# Reading a nanobody's interface with CutA

The target is divalent-cation tolerance protein CutA from a Candidatus Melainabacteria bacterium.

Target sequence: MSEEVVVFVTCPATASQEFAEKLIESNVAACVNILPSIKSVYKWEGKLTVDDGEALLIIKSSLSIWTDLESKIRAIHSYEVPEIICVPIVKGHEPYLKWLNQSVLLQAQGERQKT

Starting nanobody, numbered sequentially along the chain: QVQLVESGGGLVQAGGSLRLSCAASGILFRVPARAWYRQDPGKQRALVARIYKDGSTDYDDSVKGRFTISRDNAKNTVHLQMNSLKPEDTAVYYCNAEGYPSDHDYWGQGTQVTVSS

Modelled complex:
Amino acid sequence: MSEEVVVFVTCPATASQEFAEKLIESNVAACVNILPSIKSVYKWEGKLTVDDGEALLIIKSSLSIWTDLESKIRAIHSYEVPEIICVPIVKGHEPYLKWLNQSVLLQAQGERQKT
Amino acid sequence: QVQLVESGGGLVQAGGSLRLSCAASGILFRVPARAWYRQDPGKQRALVARIYKDGSTDYDDSVKGRFTISRDNAKNTVHLQMNSLKPEDTAVYYCNAEGYPSDHDYWGQGTQVTVSS
């Protein structure tokens, strides 16, 4: 399986930009796309529910730093149990995947050398 | 299946203390805050204290300085320390987990607090 992943996180729409900025500043993601307004449809306590106060974060990162990424997501997130779903990037445009890996993995190597 | 179970209520003399506990079982999906509410006969439930995941708190003015909300994440339990109790604090106290959207809350069954003079 490739190392590159997309991680889906939902959060309150009002928190989404700050959330994304914190992930980038923490070097746990190469890029975060923000879908600022989504509808969610689900059952809650047996009742059909439609929710429209959330945003969707599409986080591009690497499986090799999953533990750090998930820990940071949970630390930022206001919910006790948030939605966090990781999927592998099966195929991608090679120059983009190279940039993704360099943004996450080489940044970690650079910080290690500076210490 | 989520359950909130209150304990610690009872009868106490004015000036005394009680500690309410609320144990949660199950997964509190999309819950940004836990809270205690009170209900007087014939009235709507009113917020007493709220605690967020980051530990910040909100209190009703009538209980500031006397009540302290806290959480024990390891036990998935929220507490309300009620000091300097007054007869006016007599009510049914409900544990609450505030859901998102804001109208999808979880509630306990309530515990009676009675403060005698």

Every structure and binding outcome here is computed, and none has been measured.

## CDR1 and the surrounding loops

Q: Step 1 is Arg30Ile + Asp105Ile. In the binder's CDR1, Arg30 forms salt bridges with target Asp51 and Glu54, hydrogen-bonds to Tyr42, packs on Tyr79 and pairs backbones with Val81. Asp105, in CDR3, only grazes target Trp44. Is the binder predicted to bind better?

A: No, far worse, and the starting design stays. The variant has no reliable placement on the target. Isoleucine cannot pair with acidic side chains, so losing Arg30 is the likelier cause, though the mutations are not tested separately.

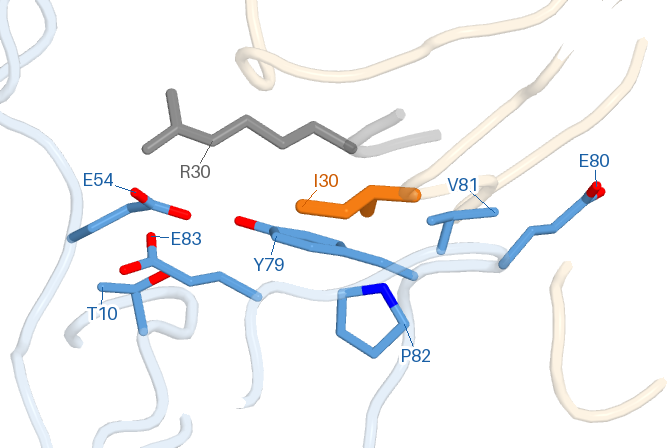
Arg30Ile overlaid on the earlier pose near target Glu54, Tyr79 and Val81, with the old side chain gray, the new one orange and target residues blue. Dashes in these pictures mark polar contacts in a single prediction; the description keeps to bonds found in a majority of the models.

Q: Step 2 is Arg30Ile + Lys53Leu. Arg30 bridges the target's two acids, while Lys53, in CDR2, hydrogen-bonds to the backbone of target Arg74, His77 and Tyr79 and rests against Ser78. Would this variant be expected to beat the starting design?

A: Probably not; it would fall far short, with no dependable pose. A lysine's amino group can donate hydrogen bonds to several backbone carbonyls at once. Leucine offers none, so the pair probably removes two polar anchors.

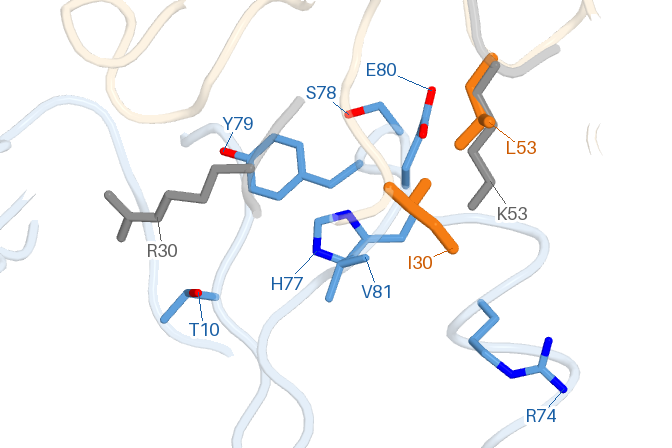
Arg30Ile + Lys53Leu overlaid on the earlier pose near target Arg74, His77 and Tyr79.

Q: Step 3 is Pro32Trp + Lys53Ser. Pro32, in CDR1, lies against target Tyr79, and Lys53 holds the nearby target backbone. Is predicted binding stronger or weaker?

A: Much weaker, and the binder's position is uncertain. Serine is polar but may be too short to stand in for lysine, while tryptophan may overfill the proline's space.

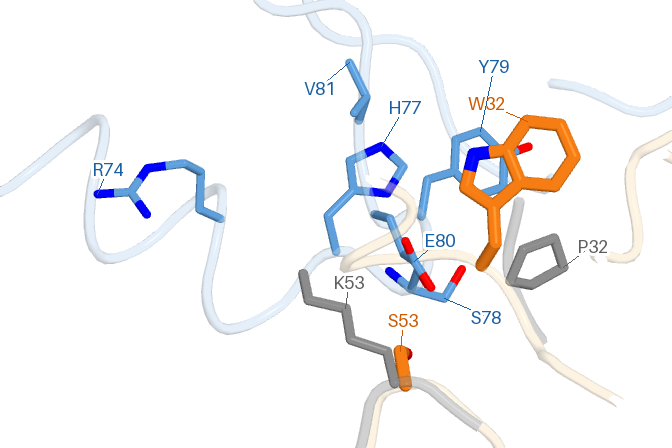
Pro32Trp + Lys53Ser overlaid on the earlier pose near target His77, Ser78 and Tyr79.

## CDR3 and the target's Trp44

Q: Step 4 is Ile27Val + His104Phe. Ile27, in CDR1, touches target Val81, and His104, in CDR3, packs against target Trp44 and Thr49. Does predicted binding improve?

A: No, it is worse, and no clear pose emerges. Valine has less reach than isoleucine, and phenylalanine lacks histidine's polar nitrogens. Either modest change could loosen the fit.

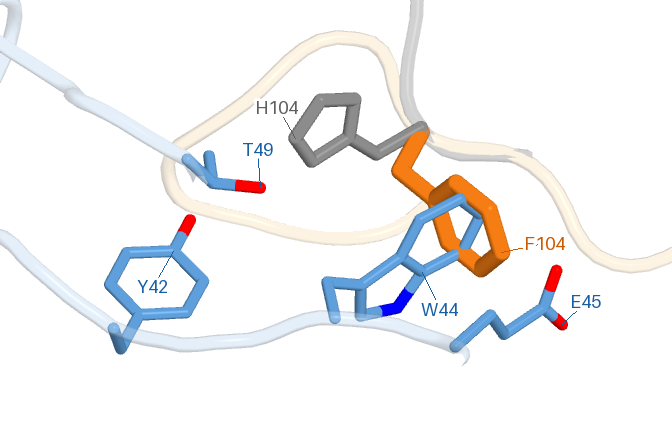
His104Phe overlaid on the earlier pose near target Tyr42, Trp44 and Thr49.

Q: Step 5 is Gly99Ala + Tyr106His, both in CDR3. Gly99 makes no lasting target contact, and Tyr106 only brushes target Trp44 and Glu45. If built, would this variant be expected to outbind the starting design?

A: Most likely, yes. It becomes the best design so far, and both mutations carry forward. His106 packs on target Trp44, while Ala99 still has no steady contact. Elsewhere, binder Leu28 and Val31 gain packing on target Glu80, and binder Tyr100 on target Asp51. Binder Arg34 loses its salt bridge to Glu80, and Pro101 and His104 lose their packing on target Asp51 and Thr49, respectively.

The smaller ring may sit more snugly against Trp44, and alanine may stiffen the loop. Neither mutation can take the credit alone.

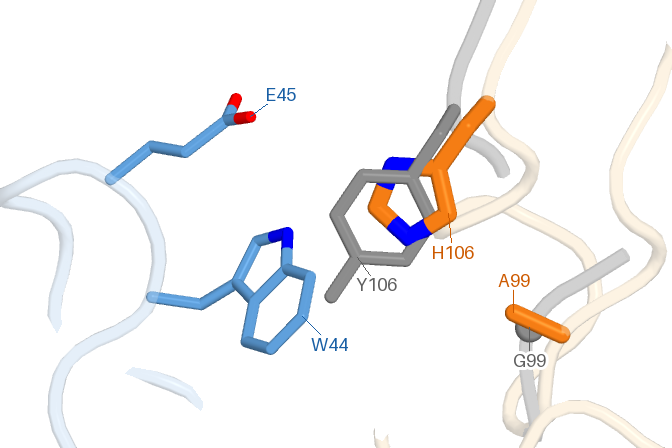
Gly99Ala + Tyr106His with target Trp44 and Glu45.

## Around the target's Glu80 and Tyr42

Q: Step 6 is Leu28Phe + Arg34Tyr, both in CDR1. Leu28 packs on target Glu80, which Arg34 now scarcely reaches. Against the best design so far, is modelled binding stronger or weaker?

A: Far weaker, with no trustworthy pose. A rigid ring may fit poorly where leucine sat, and removing a positive charge near Glu80 may cost something even without a salt bridge.

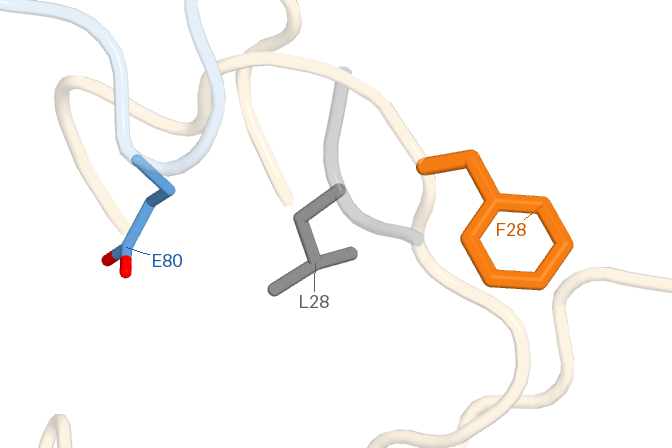
Leu28Phe overlaid on the earlier pose beside target Glu80.

Q: Step 7 is His104Tyr + His106Tyr. Both histidines lie against target Trp44, and His104 also packs on target Tyr42. Do tyrosines give better predicted binding?

A: No, far worse, and the binder finds no settled position. Tyrosine at 106 was compatible with the starting pose, which casts suspicion on position 104. The longer side chain may crowd the target's aromatic rings there.

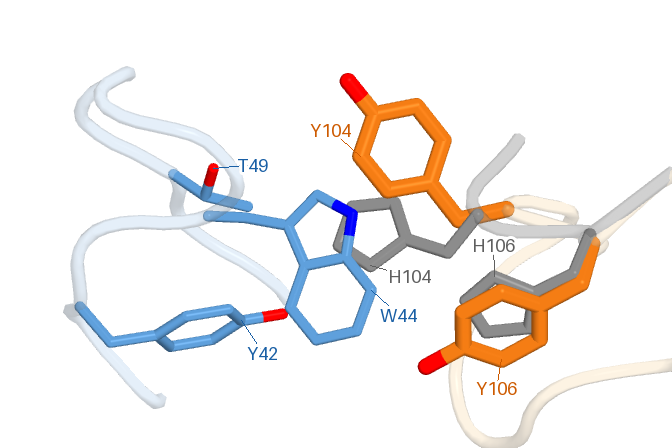
His104Tyr + His106Tyr overlaid on the earlier pose near target Tyr42, Trp44 and Thr49.

Q: Step 8 is Leu28Ile + Tyr100Met. Leu28 touches target Glu80. Tyr100, in CDR3, covers target Asp51, Gly53 and Glu54 and hydrogen-bonds to the Gly53 backbone. Would the variant be expected to beat the best design so far?

A: Probably not; it would trail badly, and its pose is unresolved. Methionine has neither tyrosine's flat face nor its hydroxyl, a plausible loss on this polar patch. Isoleucine's branching close to the backbone could also disturb CDR1.

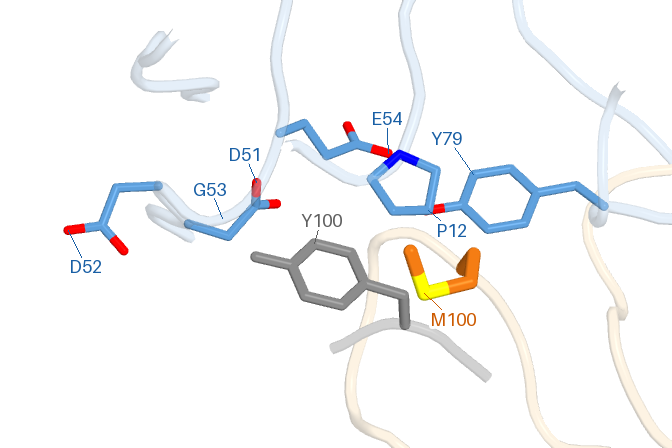
Tyr100Met overlaid on the earlier pose near target Asp51, Gly53 and Glu54.

Q: Step 9 is Val31Tyr + His104Met. Val31, in CDR1, packs on target Glu80 and shares a backbone hydrogen bond with it. His104 meets target Tyr42 and Trp44. Stronger or weaker, in the prediction?

A: Much weaker, with no convincing placement. A bulky tyrosine could push the paired backbones apart, and flexible methionine may be a poor substitute for a compact ring.

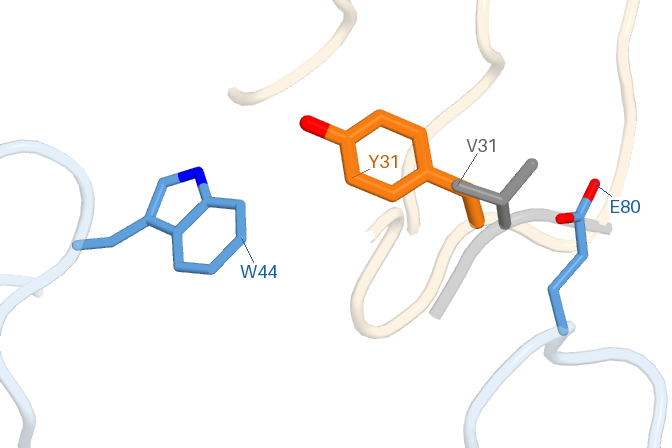
Val31Tyr with target Trp44 and Glu80.

Q: Step 10 is Pro32Thr + His104Phe. Pro32 now rests on target Ser78 and Tyr79, and His104 on target Tyr42 and Trp44. Is the binder predicted to bind better?

A: No, far worse, and the pose is uncertain. Threonine puts a hydroxyl where a nonpolar side chain packed, which may be unfavorable. Phenylalanine at 104 also appeared in the setback of step 4, so it could be responsible instead.

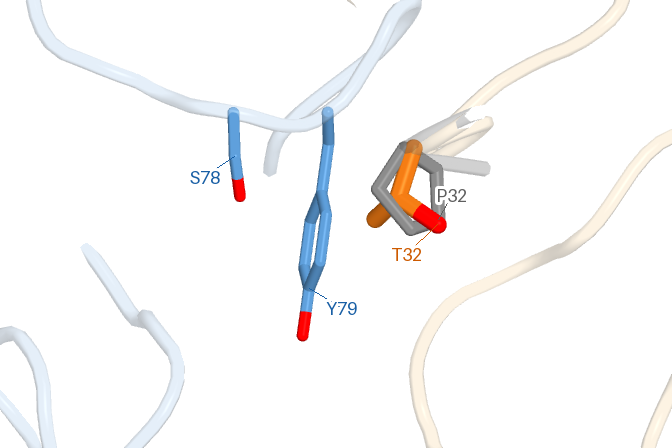
Pro32Thr overlaid on the earlier pose near target Ser78 and Tyr79.

Q: Step 11 is Arg30Lys + Val31Asp. Arg30 engages target Tyr42, Asp51, Glu54, Tyr79 and Val81, while Val31 lies along target Glu80. Would this variant be expected to overtake the best design so far?

A: Probably not; it would fall well short, with no reliable pose. Lysine keeps the charge but lacks arginine's broad, flat hydrogen-bonding group. Aspartate beside Glu80 probably adds repulsion, so this pair cannot show whether lysine alone would do.

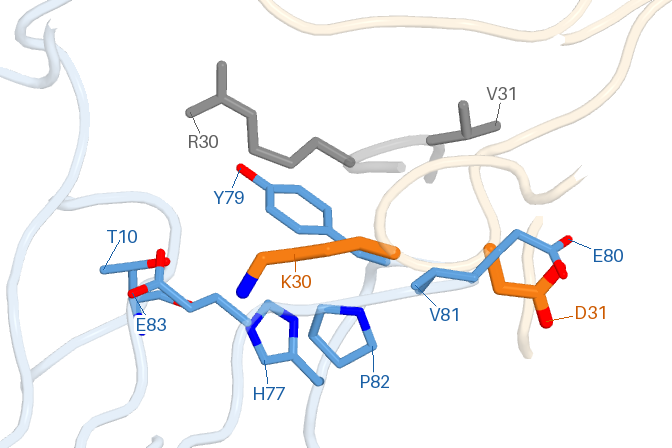
Arg30Lys + Val31Asp overlaid on the earlier pose near target Tyr79, Glu80 and Val81.

Q: Step 12 is His104Phe + His106Tyr. His104 packs on target Tyr42 and Trp44, and His106 on Trp44. Is predicted binding stronger or weaker?

A: Far weaker, and the binder cannot be placed with confidence. This differs from step 7 only by a hydroxyl at 104, so that group alone does not explain the earlier loss. The site may prefer histidine's smaller, polar ring at one or both positions.

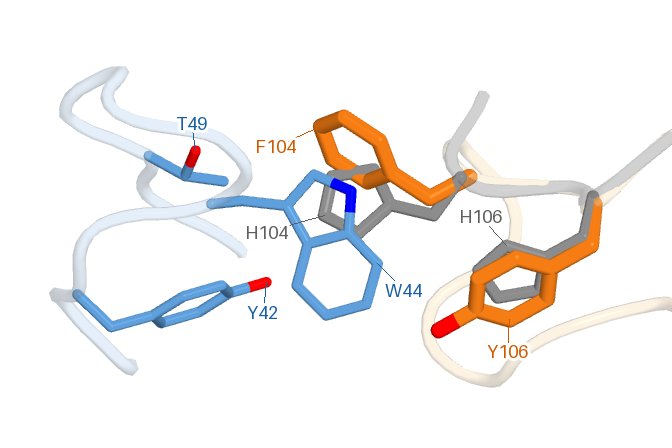
His104Phe + His106Tyr overlaid on the earlier pose near target Tyr42, Trp44 and Thr49.

## The target's exposed backbone and acidic patch

Q: Step 13 is Val31Arg + Lys53Val. Val31 sits against target Glu80, and Lys53 hydrogen-bonds to the backbone of target Arg74, His77 and Tyr79. Does modelled binding improve?

A: No, it is far worse, without a clear pose. Arginine could in principle pair with Glu80, but any such benefit fails to rescue the variant. Valine at 53, like leucine and serine, probably cannot supply lysine's backbone bonds.

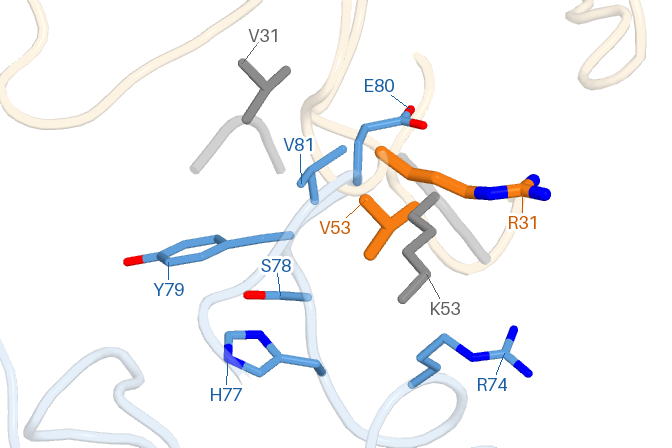
Val31Arg + Lys53Val overlaid on the earlier pose near target Arg74, His77, Tyr79 and Glu80.

Q: Step 14 is Arg30Met + Tyr100Lys. Both original residues touch target Asp51 and Glu54, Arg30 through salt bridges and Tyr100 through packing. If built, would the variant be expected to beat the best design so far?

A: Probably not; it would lag far behind, and no dependable pose appears. Methionine is long but uncharged. Supplying a positive charge from position 100 apparently does not replace the arginine and tyrosine together.

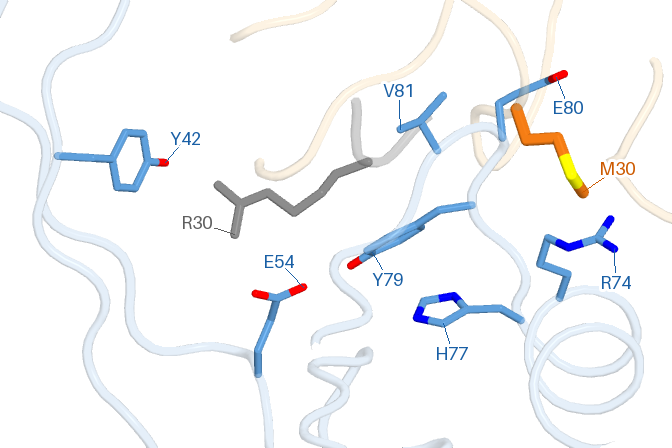
Arg30Met overlaid on the earlier pose near target Tyr42, Glu54 and Tyr79.

Q: Step 15 is Arg30Ile + Tyr100Gly. Arg30 pairs with the target's two acids, and Tyr100 lies over them and bonds to the backbone of target Gly53. Stronger or weaker, as predicted?

A: Much weaker, with the placement again unresolved. Neither replacement has a polar side chain, and glycine leaves little to pack with, so the acidic patch probably loses its main partners.

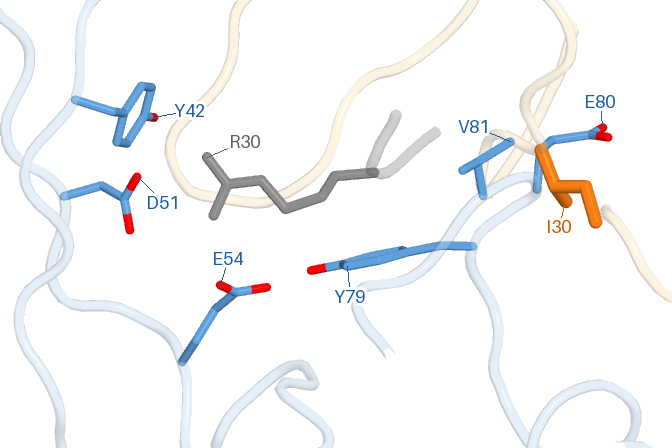
Arg30Ile overlaid on the earlier pose near target Tyr42, Asp51 and Glu54.

## CDR1 and the target's aromatic residues

Q: Step 16 is Phe29Trp + Pro32Val, both in CDR1. Phe29 packs on target Val81, and Pro32 on target Ser78 and Tyr79. Is the binder predicted to bind better?

A: Yes, better. This becomes the best design so far, keeping both mutations along with Ala99 and His106. Trp29 packs on target Tyr42 and Trp44 instead of Val81, and Val32 keeps the contact with Tyr79. Binder His104 also gains a hydrogen bond to Tyr42.

Tryptophan's larger ring system probably helps bring CDR1 and CDR3 together on the same aromatic patch. Valine is compact and nonpolar, unlike the tryptophan and threonine tried at 32. Their separate contributions remain unknown.

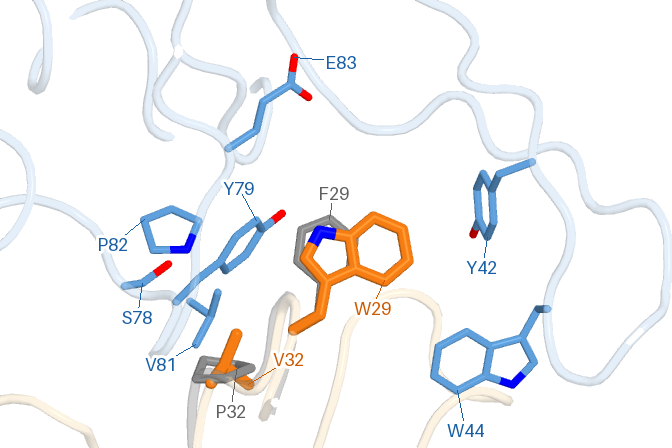
Phe29Trp + Pro32Val with target Tyr42, Trp44, Tyr79 and Val81.

Q: Step 17 is Trp29Phe + Lys53Leu. Trp29 lies against target Tyr42 and Trp44, and Lys53 binds the backbone of target Arg74, His77 and Tyr79. Would this variant be expected to beat the best design so far?

A: Probably not; it would fall far short, with no credible pose. Earlier designs held a pose with Phe29, so losing the lysine's hydrogen bonds is the stronger suspect.

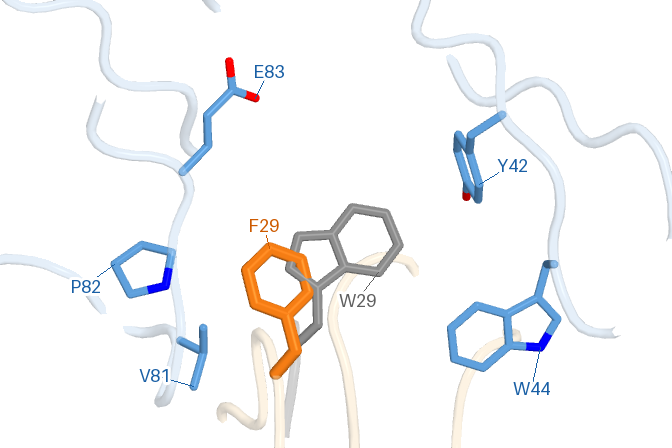
Trp29Phe overlaid on the earlier pose near target Tyr42, Trp44 and Val81.

Q: Step 18 is Arg30Ser + His104Phe. Both original residues hydrogen-bond to target Tyr42. Arg30 also bridges target Asp51 and Glu54, and His104 packs on Tyr42 and Trp44. Is computed binding stronger or weaker?

A: Far weaker, and the binder's position is uncertain. Serine is short and neutral, and phenylalanine's ring cannot form histidine's hydrogen bond. Tyr42 probably loses both polar partners as the salt bridges disappear.

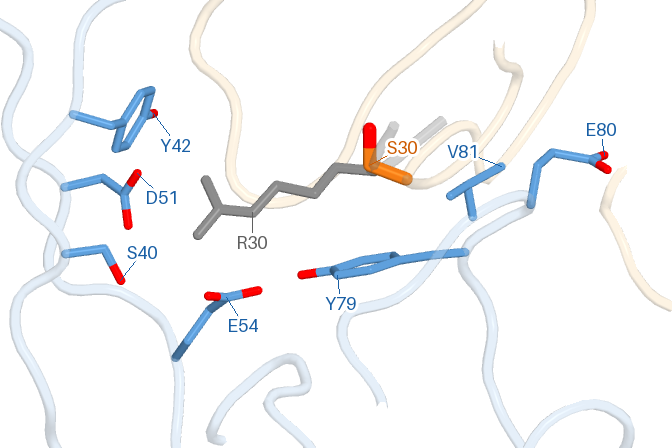
Arg30Ser overlaid on the earlier pose near target Tyr42, Asp51 and Glu54.

Q: Step 19 is Leu28Trp + Tyr100Lys. Leu28 packs on target Glu80. Tyr100 covers target Asp51, Gly53, Glu54 and Tyr79 and hydrogen-bonds to the Gly53 backbone. Does predicted binding improve?

A: No, it is far worse, although a pose is retained. Lys100 forms salt bridges with target Asp51 and Glu54 and packs on Glu54 and Tyr79, but the Gly53 bond is gone. Trp28 only skims target Trp44 and Val81.

Binder Arg30 gains packing on target Tyr42 but loses its backbone bond to Val81. Binder Ile27 also leaves Val81, and His104 loses its hydrogen bond to Tyr42. The bulky tryptophan may displace CDR1, or tyrosine's fit may matter more than added charge. New salt bridges do not guarantee a better design.

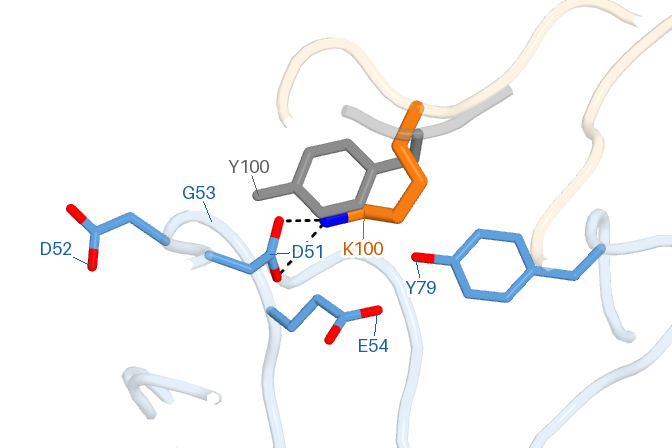
Tyr100Lys with target Asp51, Gly53, Glu54 and Tyr79.

## The whole interface

The best design overall comes from step 16 and carries Phe29Trp + Pro32Val + Gly99Ala + Tyr106His. Its predicted binding is far better than the start's, although the modelled interface is only moderately certain.

Final sequence: QVQLVESGGGLVQAGGSLRLSCAASGILWRVVARAWYRQDPGKQRALVARIYKDGSTDYDDSVKGRFTISRDNAKNTVHLQMNSLKPEDTAVYYCNAEAYPSDHDHWGQGTQVTVSS

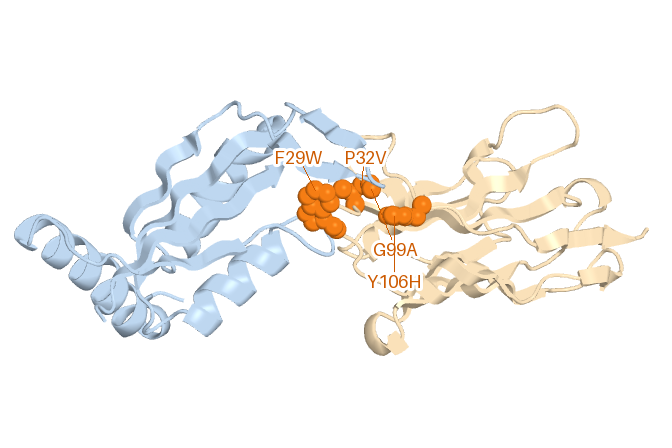
The final complex, with the target pale blue, the binder pale orange and the side chains that differ from the start as orange spheres.

Because mutations came in pairs, the preferences at single positions are inferences. The predictions favor two positively charged anchors on the binder: Arg30 for target Asp51, Glu54 and Tyr42, and Lys53 for the backbone of target Arg74, His77 and Tyr79. Every variant replacing either does far worse. Binder Tyr100 adds a flat, hydrogen-bonding cover over target Asp51, Gly53 and Glu54.

On the target's Tyr42 and Trp44, the predictions favor a large aromatic at binder position 29 and small, polar histidine rings at 104 and 106, with alanine at 99 in the same loop. Along target Tyr79 to Val81, they favor aliphatic side chains, namely Ile27, Leu28, Val31 and Val32, with the backbone pairing of binder residues 30 and 31 intact. The binder's framework Arg71 supplies a salt bridge to target Glu80, though it is never varied.

The changes to avoid, by these predictions, are removing either anchor, placing bulky rings at binder positions 28, 31 or 32, putting a charge at 31, and trading Tyr100 or His104 for side chains that imitate only part of their chemistry.